The target is a peptidase A2 domain-containing protein from Methanomicrobia.

Target sequence: MGRVFREVKIRSNIGEDEVRALFDTGASRTFIRNDIAKKIGSLVELRRPRIATLGDGENKIKIKEGIFLEISLDDYVISTDADVSDKLAHELIIGASTMQEWGIVVDAESEKVVIKERKTSFELV

Starting nanobody, numbered sequentially along the chain: QVQLVESGGALVQPGGSLRLSCAASGFTIGKRRMRWYRQAPGKEREWVAGMWASDGKTSYEDSVKGRFTISRDDARNTVYLQMNSLKPEDTAVYYCNVFAEDEYWGQGTQVTVSS

Structure prediction before any mutation:
């Protein structure tokens, strides 16, 4: 499966950062590394920890905390909750559910993120 | 082989200054995102300063703003952290972090601020 990276700006309730995001169609949820999450926002402890499967489907991690993120792709701003983990090899993994909600498509051949349908301009106005 | 080597850590009195260096080999620092982290004994590693890849904008953790400055020298392939007005709470091992094809960390350099 092709892997597509982009530098993105992220924001939560405390601050912001510039990070490298992996757009991963093999992940259902969005994940952020703990050191970055703590820098930009307040973490919310999950009532029931979740089990997440990363990458190849054999690595499982326990998710105990989450954070709300705004993610800027140039002038397109999306929002999502993200699972927080200190077991990530990447800073931010944007998963399939987030991409589908916000009309984002990964073209692995061109190594580009394509915004097929911009959601904010229709749903929030 | 990609390598980051920090240097410049020392014992210094409160109010003193140090300049840390992070020399890179095996890749060009250039337009890469660069950060400094520090870790005091028994604490989690914390972000200190960063330089954005997109435009070179610098940012700093609140407790070091106005005292610390991140910079780079492309000809020497080196990242710097100038630390002024050092305080005992700045005592830590300082780590250079650079994102290239992957995320790279140096081995750290010890800064101790004490009388």
């Amino acid at each position: 499966m092709g892997r597509v990276f982009r530098e993105v700006k992220i924001r939560s309730n405390i601050g912001e950062d510039e990070v490298r995001a992996l757009f991963d169609t093999g992940a259902s949820r969005t994940f952020i590394r703990n050191d970055i999450a703590k820098k930009i926002g307040s973490l919310v402890e999950l009532r029931r920890p979740r089990i997440a499967t990363l990458g190849d489907g054999e690595n499982k991690i326990k998710i105990k905390e989450g954070i709300f993120l705004e993610i800027s792709l140039d002038d397109y701003v999306i929002s999502t909750d993200a699972d927080v983990s200190d077991k990530l090899a990447h800073e931010l993994i944007i998963g399939a559910s987030t991409m589908q909600e916000w009309g984002i498509v990964v073209d692995a051949e061109s190594e580009k993120v394509v915004i097929k349908e911009r959601k904010t301009s229709f749903e929030l106005v | 082989q990609v390598q980051l080597v920090e240097s410049g850590g020392a014992l210094v009195q409160p109010g003193g200054s140090l300049r840390l260096s992070c020399a890179a080999s095996g890749f060009t620092i250039g337009k890469r995102r660069m950060r400094w982290y520090r870790q005091a004994p028994g604490k989690e590693r914390e972000w200190v300063a960063g330089m954005w890849a997109s435009d070179g904008k610098t940012s700093y953790e609140d407790s070091v703003k106005g005292r610390f400055t991140i910079s780079r020298d492309d000809a020497r392939n080196t990242v710097y952290l100038q630390m002024n007005s050092l305080k005992p709470e700045d005592t830590a091992v300082y780590y250079c972090n650079v994102f290239a094809e992957d995320e790279y960390w140096g081995q750290g350099t010890q800064v101790t601020v004490s009388s």

Every structure and outcome described here is computed rather than measured.

## Trial 1

The binder substitutions R35->Y in CDR1 and E103->I in CDR3 are together expected to hurt. Both remove a charge, but neither the starting design nor the variant can be placed reliably on the target, so contacts offer no explanation. The starting design remains the template, the best design so far, on which each trial builds.

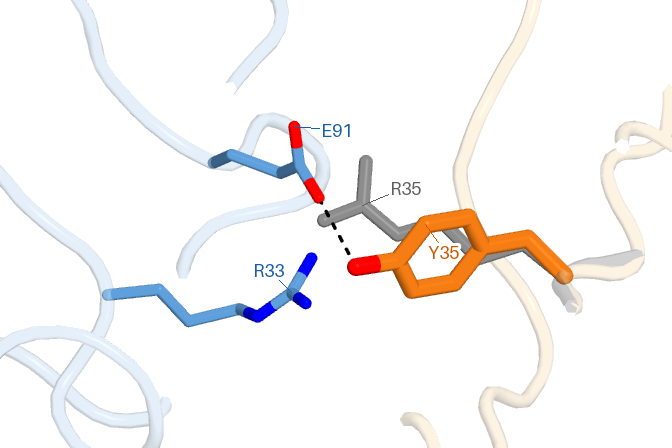
Binder R35->Y near target R33 and E91, with the old binder superposed on the new pose, the old side chain gray, the new one orange and target residues blue. Here and below, any dashes link polar atoms that lie close in one sampled model; some don't hold up in repeat predictions, and the text doesn't count them.

## Trial 2

With R35->N in CDR1 and S54->D in CDR2, predicted binding is weaker. The pair makes the binder more negative, but the binding mode is uncertain before and after, and neither substitution is kept.

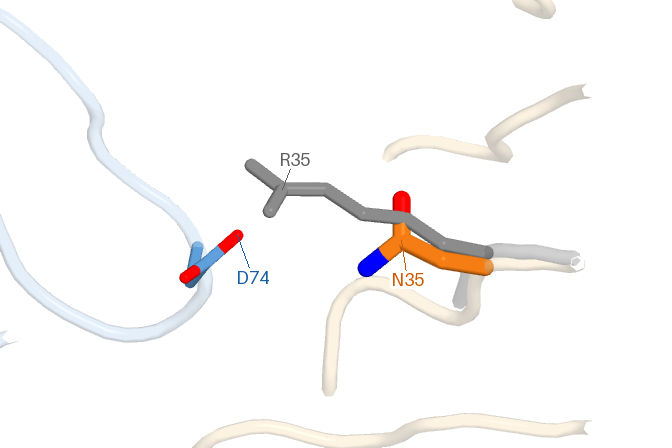
Binder R35->N near target D74, with the old binder superposed on the new pose.

## Trial 3

Combining R33->G in the binder's CDR1 with F99->Y in CDR3 weakens predicted binding. Glycine can loosen a loop and tyrosine adds a hydroxyl to the ring, but without a dependable complex the cause is unresolved. The template is unchanged.

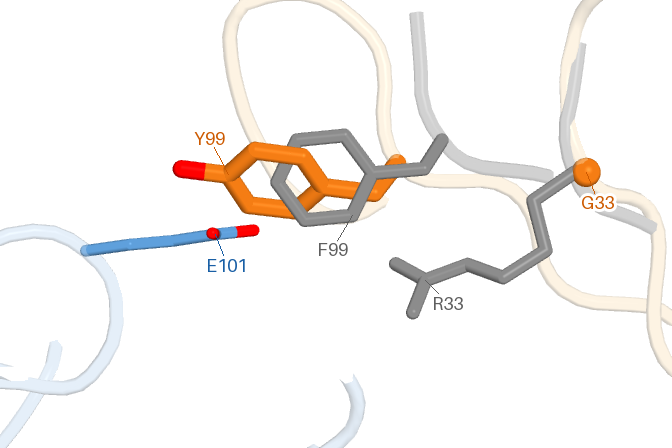
Binder F99->Y and R33->G with target E101, the old binder overlaid on the new pose.

## Trial 4

The binder pair R33->Q and S54->D is expected to hurt and is set aside. CDR1 loses a positive charge while CDR2 gains a negative one, and the nanobody's placement stays uncertain.

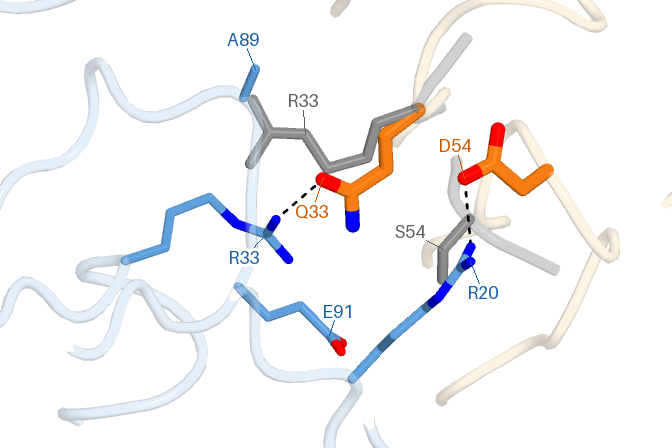
Binder R33->Q and S54->D with target R20, R33, A89 and E91, the old binder overlaid on the new pose.

## Trial 5

F99->M alone gives weaker predicted binding. A flexible thioether replaces an aromatic ring in CDR3, with no trustworthy contacts for either, and the template retains F99.

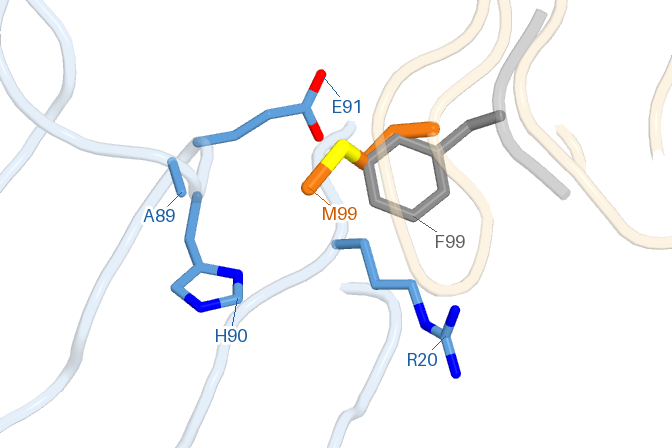
Binder F99->M beside target R20, A89, H90 and E91.

## Trial 6

When the binder carries R33->G and A53->R, predicted binding is weaker. In effect an arginine moves from CDR1 to CDR2. Neither arrangement yields a well-defined complex, and the template stands.

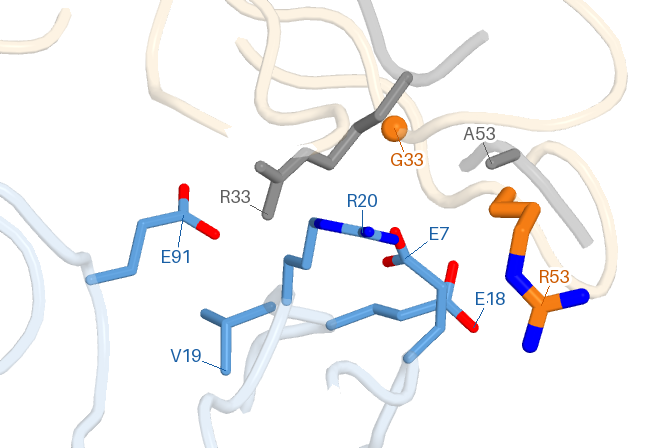
Binder R33->G and A53->R with target E7, E18, V19, R20 and E91.

## Trial 7

R33->K in the binder's CDR1, together with E101->D in its CDR3, is expected to hurt. Both preserve charge, so side-chain shape or reach may matter, although the poses are too uncertain to show how. Neither is retained.

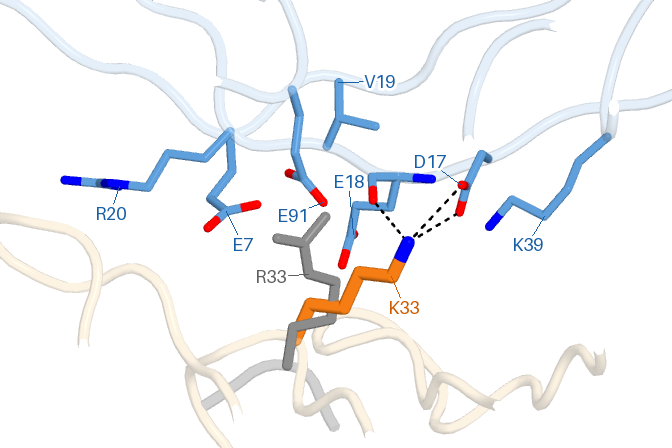
Binder R33->K with target E7, D17, E18, V19, R20, K39 and E91.

## Trial 8

Pairing R35->Y with E103->D in the binder weakens predicted binding, leaving the template as it is. Each variant lacking R35 has fared worse, but each also carries another substitution and lacks reliable contacts, so the arginine's role is not isolated.

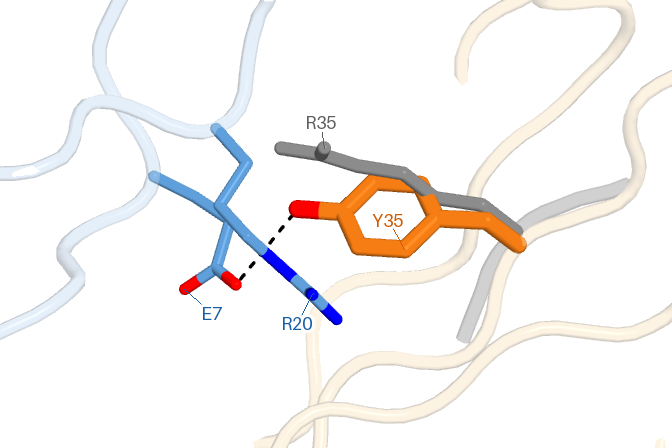
Binder R35->Y near target E7 and R20, with the old binder superposed on the new pose.

## Trial 9

S59->W in CDR2 and D102->E in CDR3 are together expected to help, and both enter the template. The previously uncertain complex now has a credible geometry, in which binder W59 rests against target K39 and binder E102 only grazes target R20. An indole ring offers a broad surface for the aliphatic stem of a lysine, which may contribute, but the gain belongs to the pair.

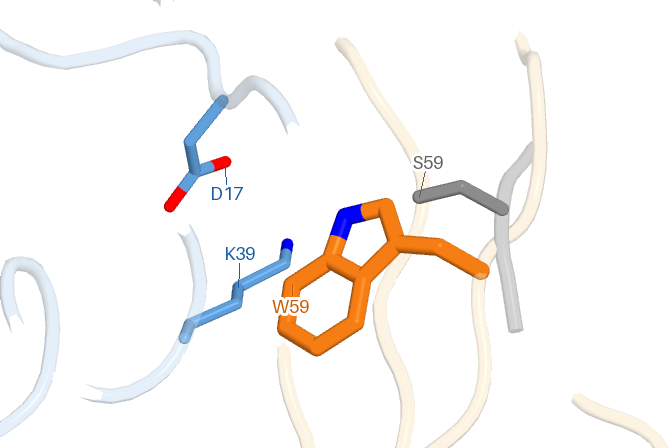
Binder S59->W beside target D17 and K39.

## Trial 10

On this template, F99->M makes predicted binding stronger and is carried forward. Methionine lies against target R20 and E91, as phenylalanine does. Elsewhere, binder R33 loses its salt bridge to target E7 and its packing against E18 and V19.

These contacts do not readily explain the gain, though a flexible side chain may fit better between long, charged residues in this pose. The same substitution is unfavorable in trial 5, so its effect depends on the background, here the presence of W59 and E102 in the binder.

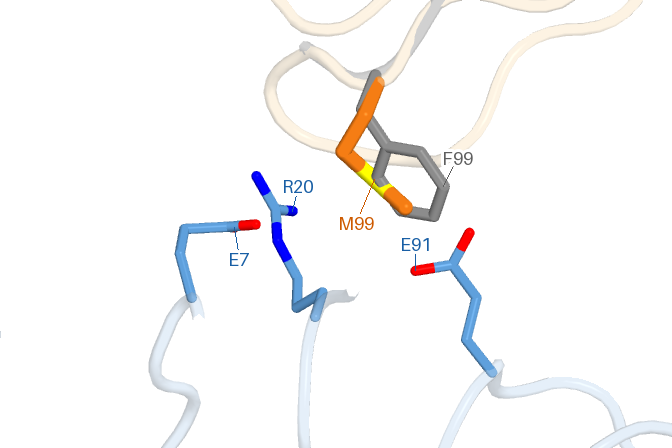
Binder F99->M beside target E7, R20 and E91.

## Trial 11

With M99->I and E102->R in CDR3, predicted binding is much weaker, and both are discarded. The template has M99 against target R20 and E91, and E102 at the edge of R20, whereas the variant has no reliable placement. Branched isoleucine may fit poorly, or the new arginine may repel target R20; the trial cannot separate these possibilities.

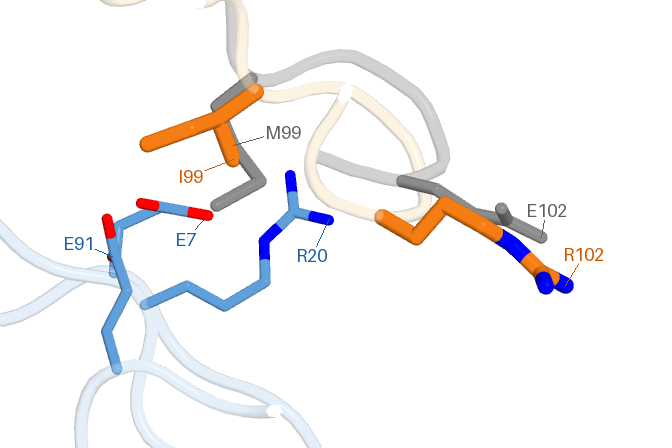
Binder M99->I and E102->R with target E7, R20 and E91, the variant overlaid on the earlier pose.

## Trial 12

The CDR2 substitutions W52->Y and T58->I strengthen predicted binding and join the template. Binder W52 lies across target K9, E16, D17 and E18. Tyrosine keeps the packing with D17 and E18 and forms hydrogen bonds to the backbone of target E16 and to K39. A smaller ring with a hydroxyl plausibly suits this polar patch. Binder position 58 has no persistent target contact in either form, although an indirect contribution cannot be excluded.

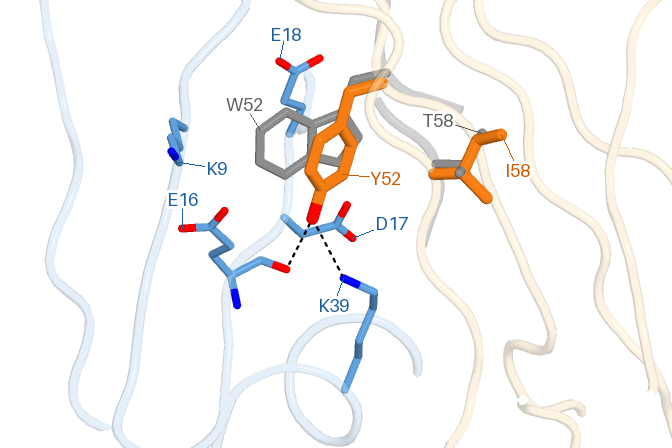
Binder W52->Y and T58->I with target K9, E16, D17, E18 and K39.

## Trial 13

E103->Y in CDR3 is expected to hurt severely and is not adopted. Binder E103 forms a salt bridge with target R33 while sitting near the similarly charged target E91. With tyrosine, the complex is no longer well defined. The salt bridge thus appears to be worth more than any relief from repulsion, although the ring's bulk may also interfere.

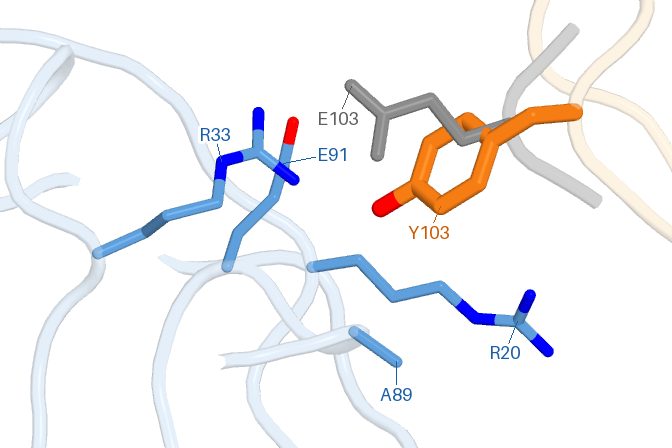
Binder E103->Y with target R20, R33, A89 and E91.

## Trial 14

Y52->E and the reversion W59->S, both in CDR2, give stronger predicted binding, and the variant becomes the template. The local contacts do not explain this. Binder E52 gives up the tyrosine's packing and hydrogen bonds and sits near the acidic target residues D17 and E18, while S59 lacks the tryptophan's contact with target K39.

Elsewhere, binder E44 gains a hydrogen bond to target N34, and binder R35 and R45 approach the like charges of target K39 and R33, respectively. Binder R35 is no longer close to target R33, and hydrogen bonds disappear between binder Y37 and target D35 and between the binder A53 backbone and target E18. The smaller side chains may let the whole nanobody settle differently, but neither substitution can be credited alone.

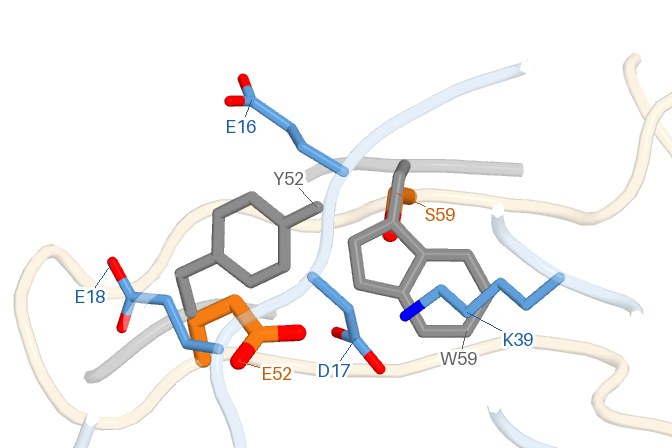
Binder Y52->E and W59->S with target E16, D17, E18 and K39.

## Trial 15

After E103->R in CDR3, predicted binding is far weaker, so the template keeps its glutamate. Arginine could in principle pair with target E91, but it replaces the salt-bridge partner of target R33 with a like charge, and the pose becomes uncertain. Together with trial 13, this suggests that the position needs an acid.

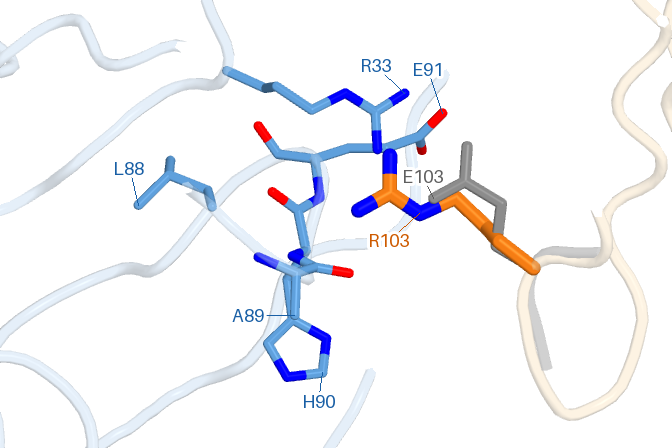
Binder E103->R with target R33, L88, A89, H90 and E91, the variant overlaid on the earlier pose.

## Trial 16

The binder substitutions R33->K and M99->L are expected to hurt greatly, and neither is kept. Binder R33 forms a salt bridge with target E91, whereas lysine turns to target D17 and the E18 backbone. Binder R35 loses its bonds to those same partners and shifts from near target K39 toward target R33. Leucine keeps methionine's packing with target R20 but not E91, and binder Y37 regains its hydrogen bond to target D35. Disengagement from E91 and displacement of R35 plausibly explain the loss, though either substitution could be responsible.

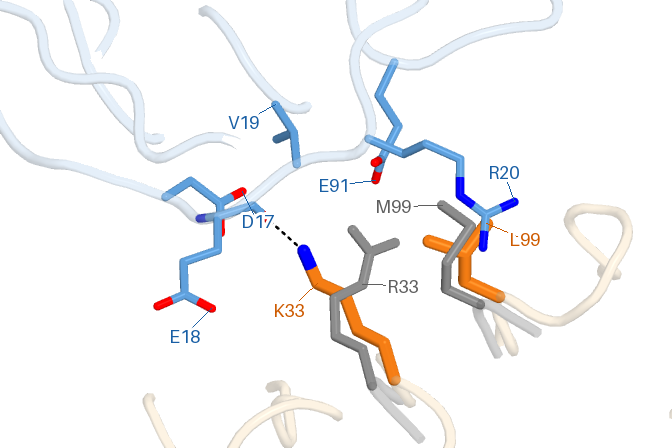
Binder R33->K and M99->L with target D17, E18, V19, R20 and E91.

## The resulting design and the target's preferences

The best design is that of trial 14, whose predicted binding is far stronger than that of the starting nanobody. Its net substitutions are W52->E, T58->I, F99->M and D102->E.

Final sequence: QVQLVESGGALVQPGGSLRLSCAASGFTIGKRRMRWYRQAPGKEREWVAGMEASDGKISYEDSVKGRFTISRDDARNTVYLQMNSLKPEDTAVYYCNVMAEEEYWGQGTQVTVSS

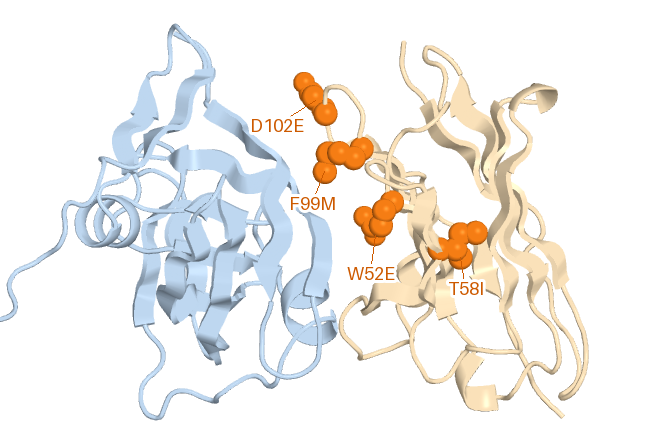
The final complex, with the target pale blue, the binder pale orange and side chains that differ from the start as orange spheres.

The predictions favor a binder that complements the target's mixed charges. In CDR1, this means arginines at 33 and 35, both paired with target E91, with R35 also reaching D17 and the E18 backbone. In CDR3, it means glutamate at 103 facing target R33 and, in this background, flexible methionine at 99 against target R20 and E91. The backbones of binder A100 and E101 also hydrogen-bond to R20.

The framework extends the modelled interface, although no trial tests it. Binder Y37 and W47 supply aromatic packing against target D35 and K39, while binder E44 and R45 form salt bridges with target K38 and D35, respectively. In CDR2, S54 hydrogen-bonds to target E18, and E52 with S59 is favored as a pair over Y52 with W59, despite the nearby acids.

The predictions most clearly disfavor an aromatic or basic residue at binder position 103, along with the pairs M99->I with E102->R and R33->K with M99->L. At this surface, even substitutions that preserve charge and hydrophobicity can carry a large predicted cost.